# Designing a minibinder against a glyoxalase-family protein

The surface this binder covers combines a short helix, nearby strands and a loop, mixing greasy side chains with acidic ones and exposed backbone. It belongs to a glyoxalase/bleomycin resistance/extradiol dioxygenase family protein from Paucilactobacillus nenjiangensis. All structures and outcomes here come from computation, with none measured in the laboratory.

Target sequence: MSAQVYPYLSFECAKSAIEYYTEVFFATKQYRKQITEAQAEGFGLPVDKLEDTTIHGGFTIAGVDIMCADAIMDAPQTSSRVSILLDFGTDEITEAKNLFDHVAQSQTGRVIFPISKQSFGGGLGQLVDKYGITWMFRIDPDK

Starting binder, 73 residues: MSLEERAREAIRQAKEAVREARELGLEEVYRKAKRMLRIIQENAGSEEIISEQEVVVMIFREYLGRVAIRRAQ

Folding the sequences together gives this model.
Amino acid sequence: MSAQVYPYLSFECAKSAIEYYTEVFFATKQYRKQITEAQAEGFGLPVDKLEDTTIHGGFTIAGVDIMCADAIMDAPQTSSRVSILLDFGTDEITEAKNLFDHVAQSQTGRVIFPISKQSFGGGLGQLVDKYGITWMFRIDPDK
Amino acid sequence: MSLEERAREAIRQAKEAVREARELGLEEVYRKAKRMLRIIQENAGSEEIISEQEVVVMIFREYLGRVAIRRAQ
């Protein structure tokens, strides 16, 4: 038996976050479900912003499925407790570098460690995006 | 699970959210949880509303759980 795990990200506005990941991280397969009137009533929220409030959504980056939603009950916070590692094979070095460099060139976050070749034949890079989420890019010679 | 069984479980969960909010002293969340419970009780025969409110209950219970853990530390 094997479960599957997905990063599940909370945003102040997931609608806007999906647009950001689409443009900056080349996300695809985007989807979102807005909150319903009944759900807004259950939360005690005004019903005039239903379209802008996301109860569930997602997108795909580098073949990894990611889910998201609006942080309805409290403000989203970031921490160093969790990071997302994108693990590429050596036959994917060009794709990994293109993605990393595109995010870096967007100037929407901070490069911590530029993606570079390591002595073991792989690569490693690290950046933080505009929402404070840490992304590690690894070129894994054993993949 | 029948709609009747789902509605009874949603009511039980919403009642727990009400109790948890009271125990944590979260007055605004307590008021909102009571509203949520009323909505579920008044709409127990609607599969659509029950399905939608199950998500609301889950989000309330998650938040209340996080607050409880933080305060126990």

Each mutant is built on and compared with the reference, the best design so far. Edits always name binder residues.

## 1. Lys32→Gln

Lys32, on binder helix 2, only grazes target Gly42 and Phe43. What does Lys32→Gln do?

Prediction: The edit is computed to be strongly unfavorable, with no reliable binding pose. Such light contacts do not explain this, though lysine's positive charge may suit the end of the target helix.

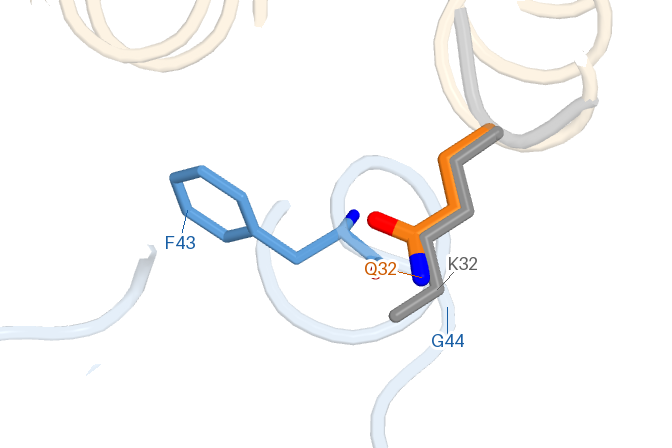
Lys32→Gln overlaid on the reference pose near target Phe43 and Gly44, with the old side chain gray, the new one orange and the target blue. The close-ups each come from a single predicted structure, whose polar contacts are dashed; the text counts only contacts that most of the models share.

## 2. Phe60→Tyr

Phe60, on binder helix 3, rests against target Phe43 and Met73. How does Phe60→Tyr fare?

Prediction: This mutant is computed to be favorable and becomes the reference. Tyrosine keeps the packing and hydrogen-bonds to the backbone of target Gly42, probably anchoring the ring. Binder Lys32, Met36 and Ile59 also gain contact with target Gly44, Gly42 and Met73, respectively.

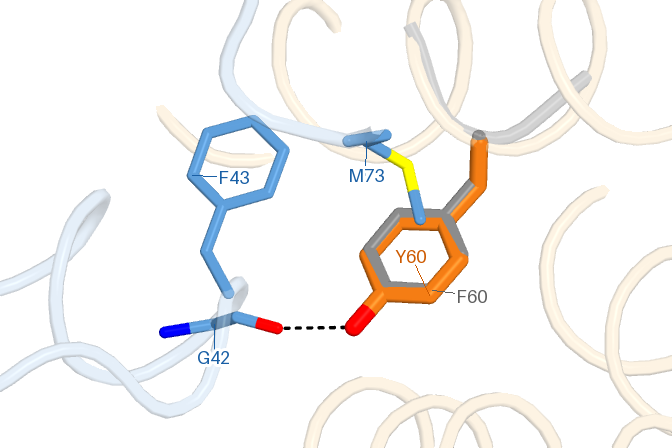
Phe60→Tyr with target Gly42, Phe43 and Met73.

## 3. Tyr63→Trp

Further along helix 3, Tyr63 lies against target Met73 and Asp74. What comes of Tyr63→Trp?

Prediction: The swap is computed to be unfavorable. Tryptophan touches the same residues, but binder Ile59 loses contact with Met73, suggesting that the larger ring disturbs the neighboring fit.

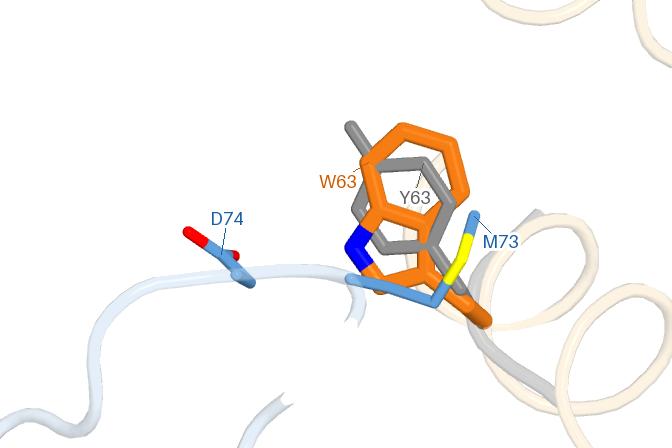
Tyr63→Trp with target Met73 and Asp74.

## 4. Arg35→Glu

In the reference, Arg35 of helix 2 forms a salt bridge with target Glu41. What follows from Arg35→Glu?

Prediction: Reversing the charge is computed to be highly unfavorable, and the binder no longer docks convincingly. Repulsion between the two glutamates is the likely cause.

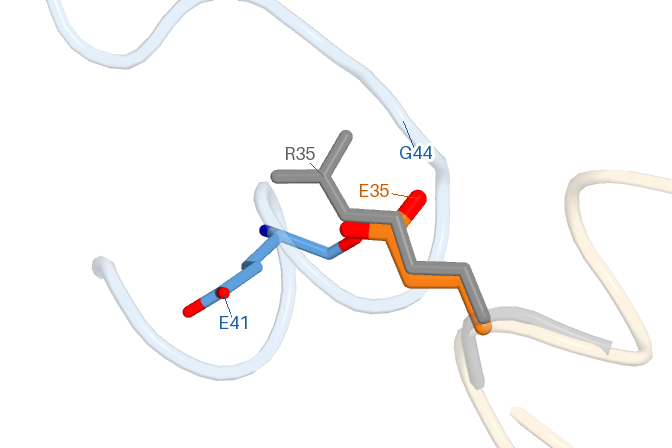
Arg35→Glu overlaid on the reference pose near target Glu41 and Gly44.

## 5. Ile59→Arg

Ile59, on helix 3, nestles against target Phe43 and Met73. What is the effect of Ile59→Arg?

Prediction: The result is computed to be favorable, so Arg59 joins Tyr60 in the reference. Arginine gives up Met73 but still leans on Phe43, and it hydrogen-bonds to the backbone of target Asp70 and Ala71. Its greasy stem and polar tip seem to suit a site where an aromatic ring borders exposed backbone.

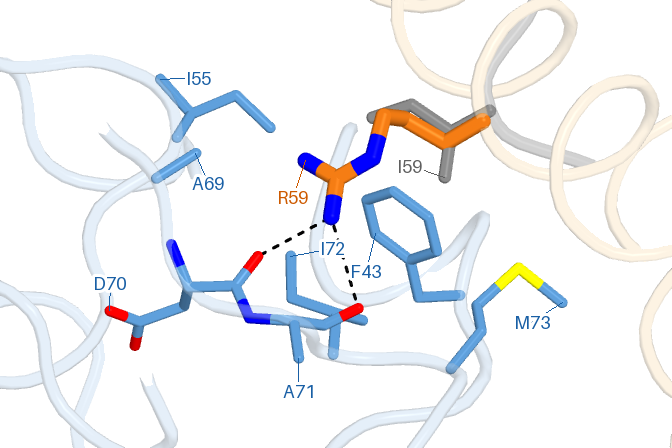
Ile59→Arg with target Phe43, Asp70, Ala71 and Met73.

## 6. Glu27→Arg

Glu27, on helix 2, has no lasting contact with the target. Does Glu27→Arg matter?

Prediction: It is computed to be about neutral and is not kept. Arginine also stays clear of the target, presumably too far away for its charge to count.

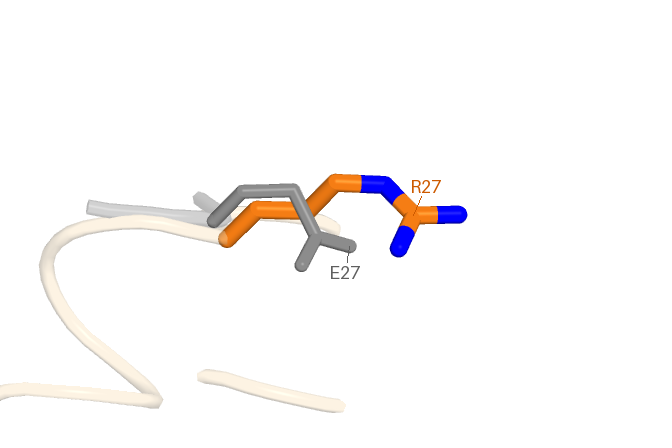
Glu27→Arg, with no target residue close enough to draw.

## 7. Arg59→Val and Tyr60→Leu

Both Arg59 and Tyr60 touch target Phe43. Arg59 also bonds to the Asp70 and Ala71 backbone, while Tyr60 bonds to that of Gly42 and meets Met73. What happens with Arg59→Val plus Tyr60→Leu?

Prediction: Together they are computed to be severely unfavorable, leaving no trustworthy pose. Neither new side chain can hydrogen-bond, which may explain the loss, but their separate effects are unknown.

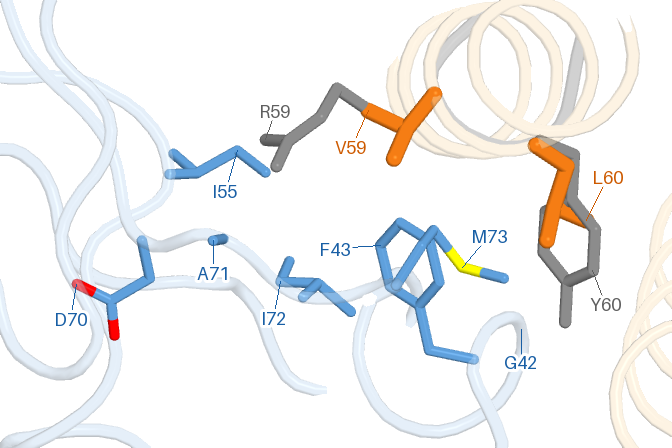
Arg59→Val and Tyr60→Leu with target Gly42, Phe43, Asp70, Ala71 and Met73.

## 8. Met36→Thr and Arg59→Tyr

Met36 of helix 2 sits against target Gly42, and Arg59 spans target Phe43, Asp70 and Ala71. How do Met36→Thr and Arg59→Tyr perform together?

Prediction: The pair is computed to be strongly unfavorable. Thr36 hydrogen-bonds to the Gly42 backbone, while Tyr59 bonds to that of target Ile55 and packs among Phe43, Ile55, Ile72 and Met73. Other contacts rearrange, with binder Lys32 moving from Gly44 to Phe43. The new contacts apparently cannot replace arginine's backbone bonds, though either edit could be responsible.

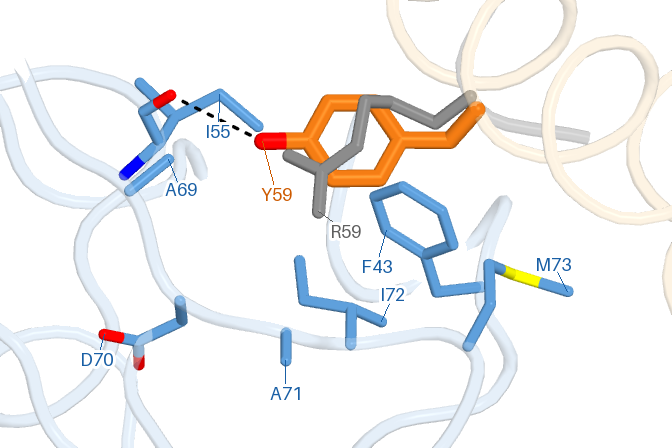
Arg59→Tyr with target Phe43, Ile55, Asp70, Ala71, Ile72 and Met73.

## 9. Tyr63→Arg

Tyr63 covers target Met73 and Asp74. Where does Tyr63→Arg lead?

Prediction: Arginine here is computed to be unfavorable, although it keeps both contacts and adds a salt bridge to Asp74. Taken with the tryptophan mutant, this suggests that tyrosine's particular shape matters more than added bulk or charge.

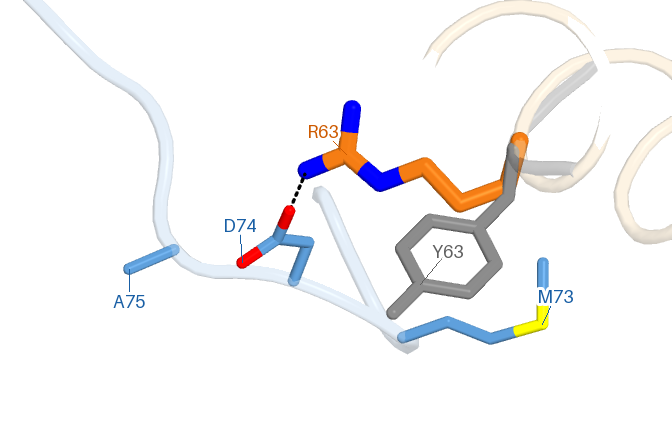
Tyr63→Arg with target Met73, Asp74 and Ala75.

## 10. Val56→Leu

Val56, on helix 3, fits against Gln39, Gly42 and Phe43 of the target helix. What does Val56→Leu bring?

Prediction: This small edit is computed to be very unfavorable, and no dependable pose emerges. The helices probably lie too close at the glycine to admit a longer side chain.

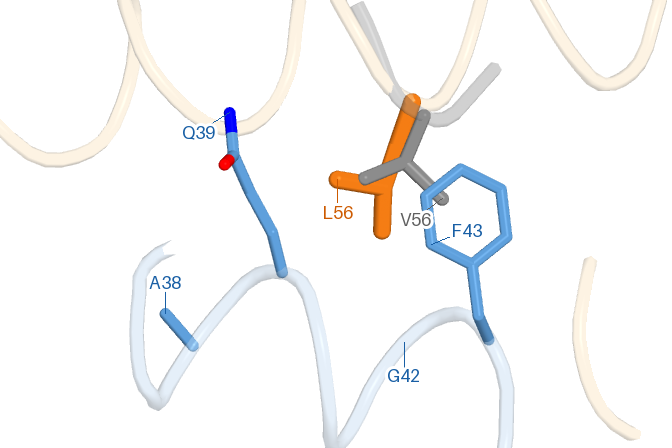
Val56→Leu with target Ala38, Gln39, Gly42 and Phe43.

## 11. Arg59→Ser and Arg70→Ser

Arg59 contacts target Phe43 and the Asp70 and Ala71 backbone, while binder Arg70 on helix 3 forms a salt bridge with target Asp74. What about Arg59→Ser with Arg70→Ser?

Prediction: The double mutant is computed to be sharply unfavorable, and the binder shifts position. Ser59 retains only Phe43, and Ser70 loses steady contact. Serine is probably too short for either polar link, but the cost cannot be divided between the edits.

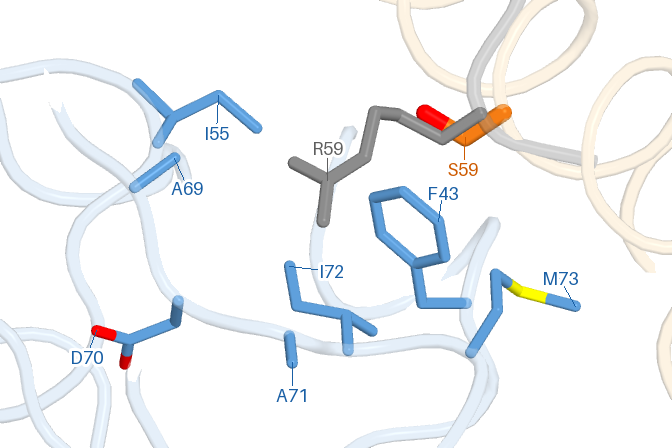
Arg59→Ser with target Phe43, Asp70 and Ala71.

## 12. Gln53→Met and Glu62→Gln

On helix 3, Gln53 hydrogen-bonds to the backbone of target Ala38, and Glu62 has no regular partner on the target. How do Gln53→Met and Glu62→Gln turn out?

Prediction: The combination is computed to be favorable, and both edits enter the reference. Met53 packs against Ala38, while Gln62 stays out of contact. A greasy cover may suit alanine, or removing a negative charge may help near an acidic surface; neither edit is tested alone.

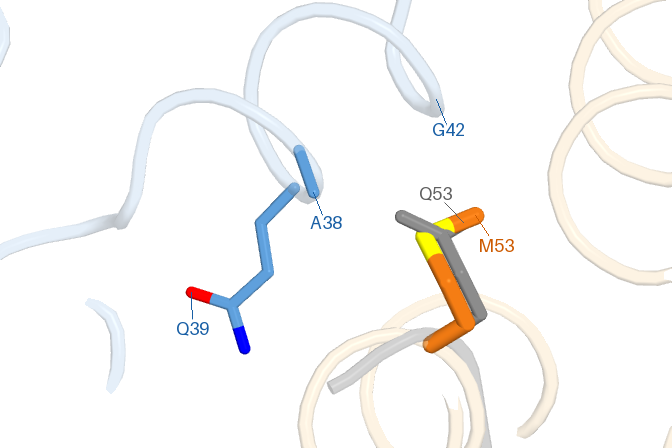
Gln53→Met with target Ala38, Gln39 and Gly42.

## 13. Val56→Ile

Val56 still sits against target Gln39, Gly42 and Phe43. How does Val56→Ile compare?

Prediction: Isoleucine is computed to be unfavorable, though less so than leucine. It keeps valine's contacts, and binder Arg35 now packs against target Glu41. Sharing valine's branching may preserve the pose, while the extra carbon probably crowds the site.

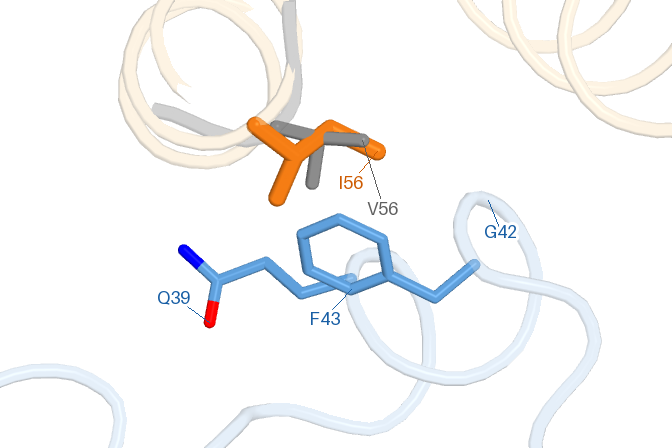
Val56→Ile with target Gln39, Gly42 and Phe43.

## 14. Glu52→Thr

Glu52, on helix 3, hydrogen-bonds to target Thr36, touches Thr36 and Gln39, and makes a backbone hydrogen bond with Gln39. What does Glu52→Thr change?

Prediction: Shortening this side chain is computed to be unfavorable. The packing and backbone bond survive, but the bond to Thr36 disappears, probably because threonine cannot reach.

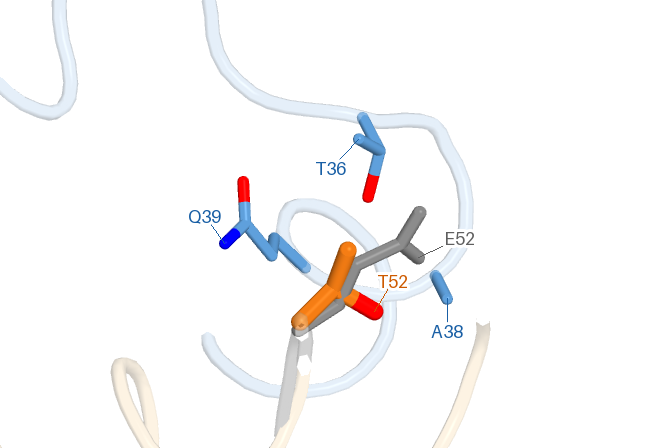
Glu52→Thr with target Thr36, Ala38 and Gln39.

## 15. Met36→Asn and Tyr60→Leu

Met36 now only brushes target Gly42, while Tyr60 bonds to the Gly42 backbone and packs against Phe43 and Met73. What results from Met36→Asn with Tyr60→Leu?

Prediction: This pairing is computed to be unfavorable. Leu60 keeps only Met73, while Asn36 touches Gly42 and bonds to its backbone. Binder Lys32 trades Gly44 for Phe43, and Val29 reaches Met73. These gains may not offset the missing tyrosine, although the edits are not separated.

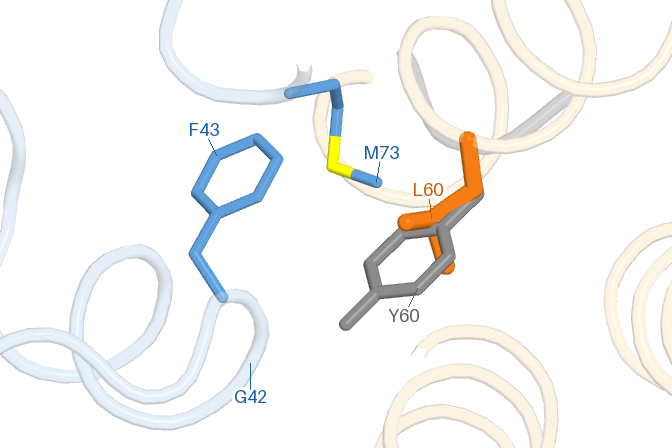
Tyr60→Leu with target Gly42, Phe43 and Met73.

## 16. Glu52→Gln and Tyr60→Trp

Glu52 engages target Thr36 and Gln39, and Tyr60 engages target Gly42, Phe43 and Met73. What do Glu52→Gln and Tyr60→Trp do together?

Prediction: The outcome is computed to be unfavorable. Both new residues keep the old packing and hydrogen bonds, and binder Arg70 gains a salt bridge to target Asp74, so the contacts do not explain it. Lost charge at 52 or extra bulk at 60 could contribute.

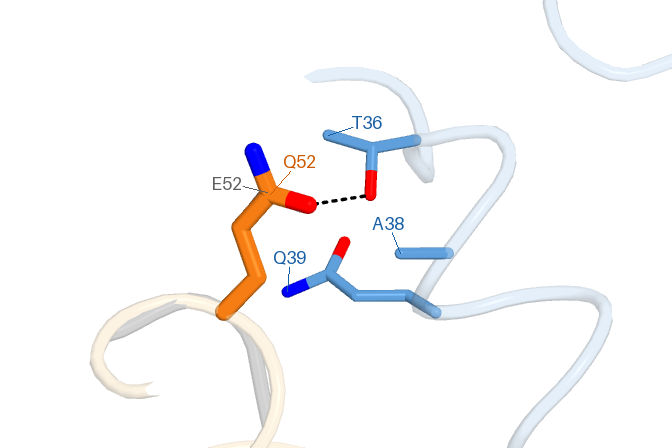
Glu52→Gln with target Thr36, Ala38 and Gln39.

## 17. Ile49→Gln

Ile49, early in helix 3, leans on target Ala38. What is expected from Ile49→Gln?

Prediction: The polar replacement is computed to be unfavorable. Gln49 loses steady contact, binder Glu52 loses its bond to target Thr36, and Lys32 leaves target Gly44. Isoleucine's hydrophobic packing likely steadies this edge of the interface.

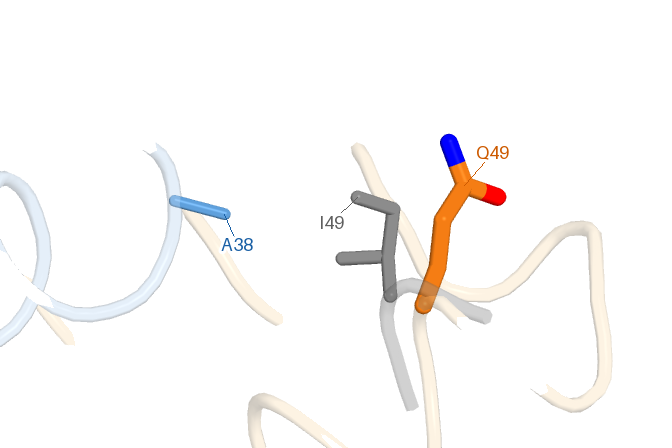
Ile49→Gln with target Ala38.

## 18. Glu27→Arg

Glu27 remains out of steady contact with the target. How does Glu27→Arg fare now that the reference carries Met53 and Gln62?

Prediction: Again the effect is computed to be essentially neutral, and the reference stands. Arg27 finds no partner on the target.

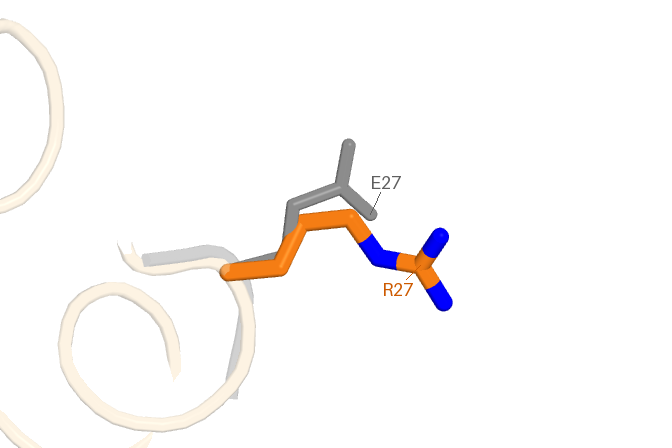
Glu27→Arg, with no target residue near enough to show.

## What does this target want from a binder?

The best design is mutant 12, carrying Gln53→Met, Ile59→Arg, Phe60→Tyr and Glu62→Gln. It is computed to be far more favorable than the start, with a confidently predicted interface.

Final sequence: MSLEERAREAIRQAKEAVREARELGLEEVYRKAKRMLRIIQENAGSEEIISEMEVVVMRYRQYLGRVAIRRAQ

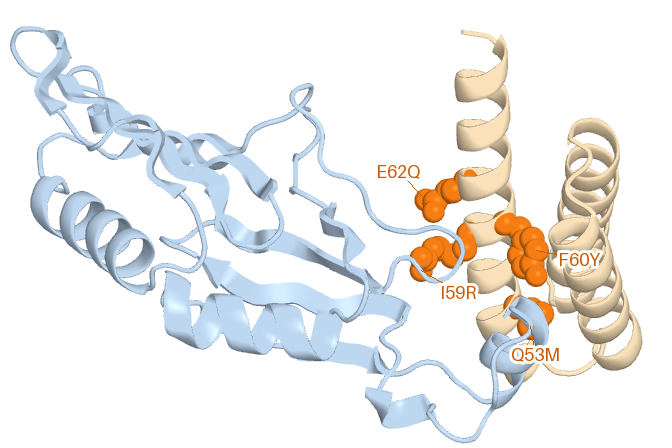
The whole final complex, with the target pale blue, the binder pale orange and the side chains that differ from the start as orange spheres.

The predictions favor an interface carried mainly by binder helix 3. Around target Phe43, they prefer a compact valine at 56, an arginine at 59 that reaches the Asp70 and Ala71 backbone, and a tyrosine at 60 that bonds to the Gly42 backbone. Tyr63 covers target Met73 and Asp74. Toward the other end, they favor hydrophobic Ile49 against target Ala38 and a glutamate at 52 long enough to reach target Thr36. Met53 and Gln62 are supported only as a pair.

On helix 2, the predictions favor keeping the positive Lys32 and Arg35, while position 27 accepts either charge. They argue against an acid facing target Glu41, larger side chains at 56, tryptophan or arginine at 63, and glutamine at 49. Extra contacts alone are a poor guide, since several mutants gain them and are still computed to be unfavorable.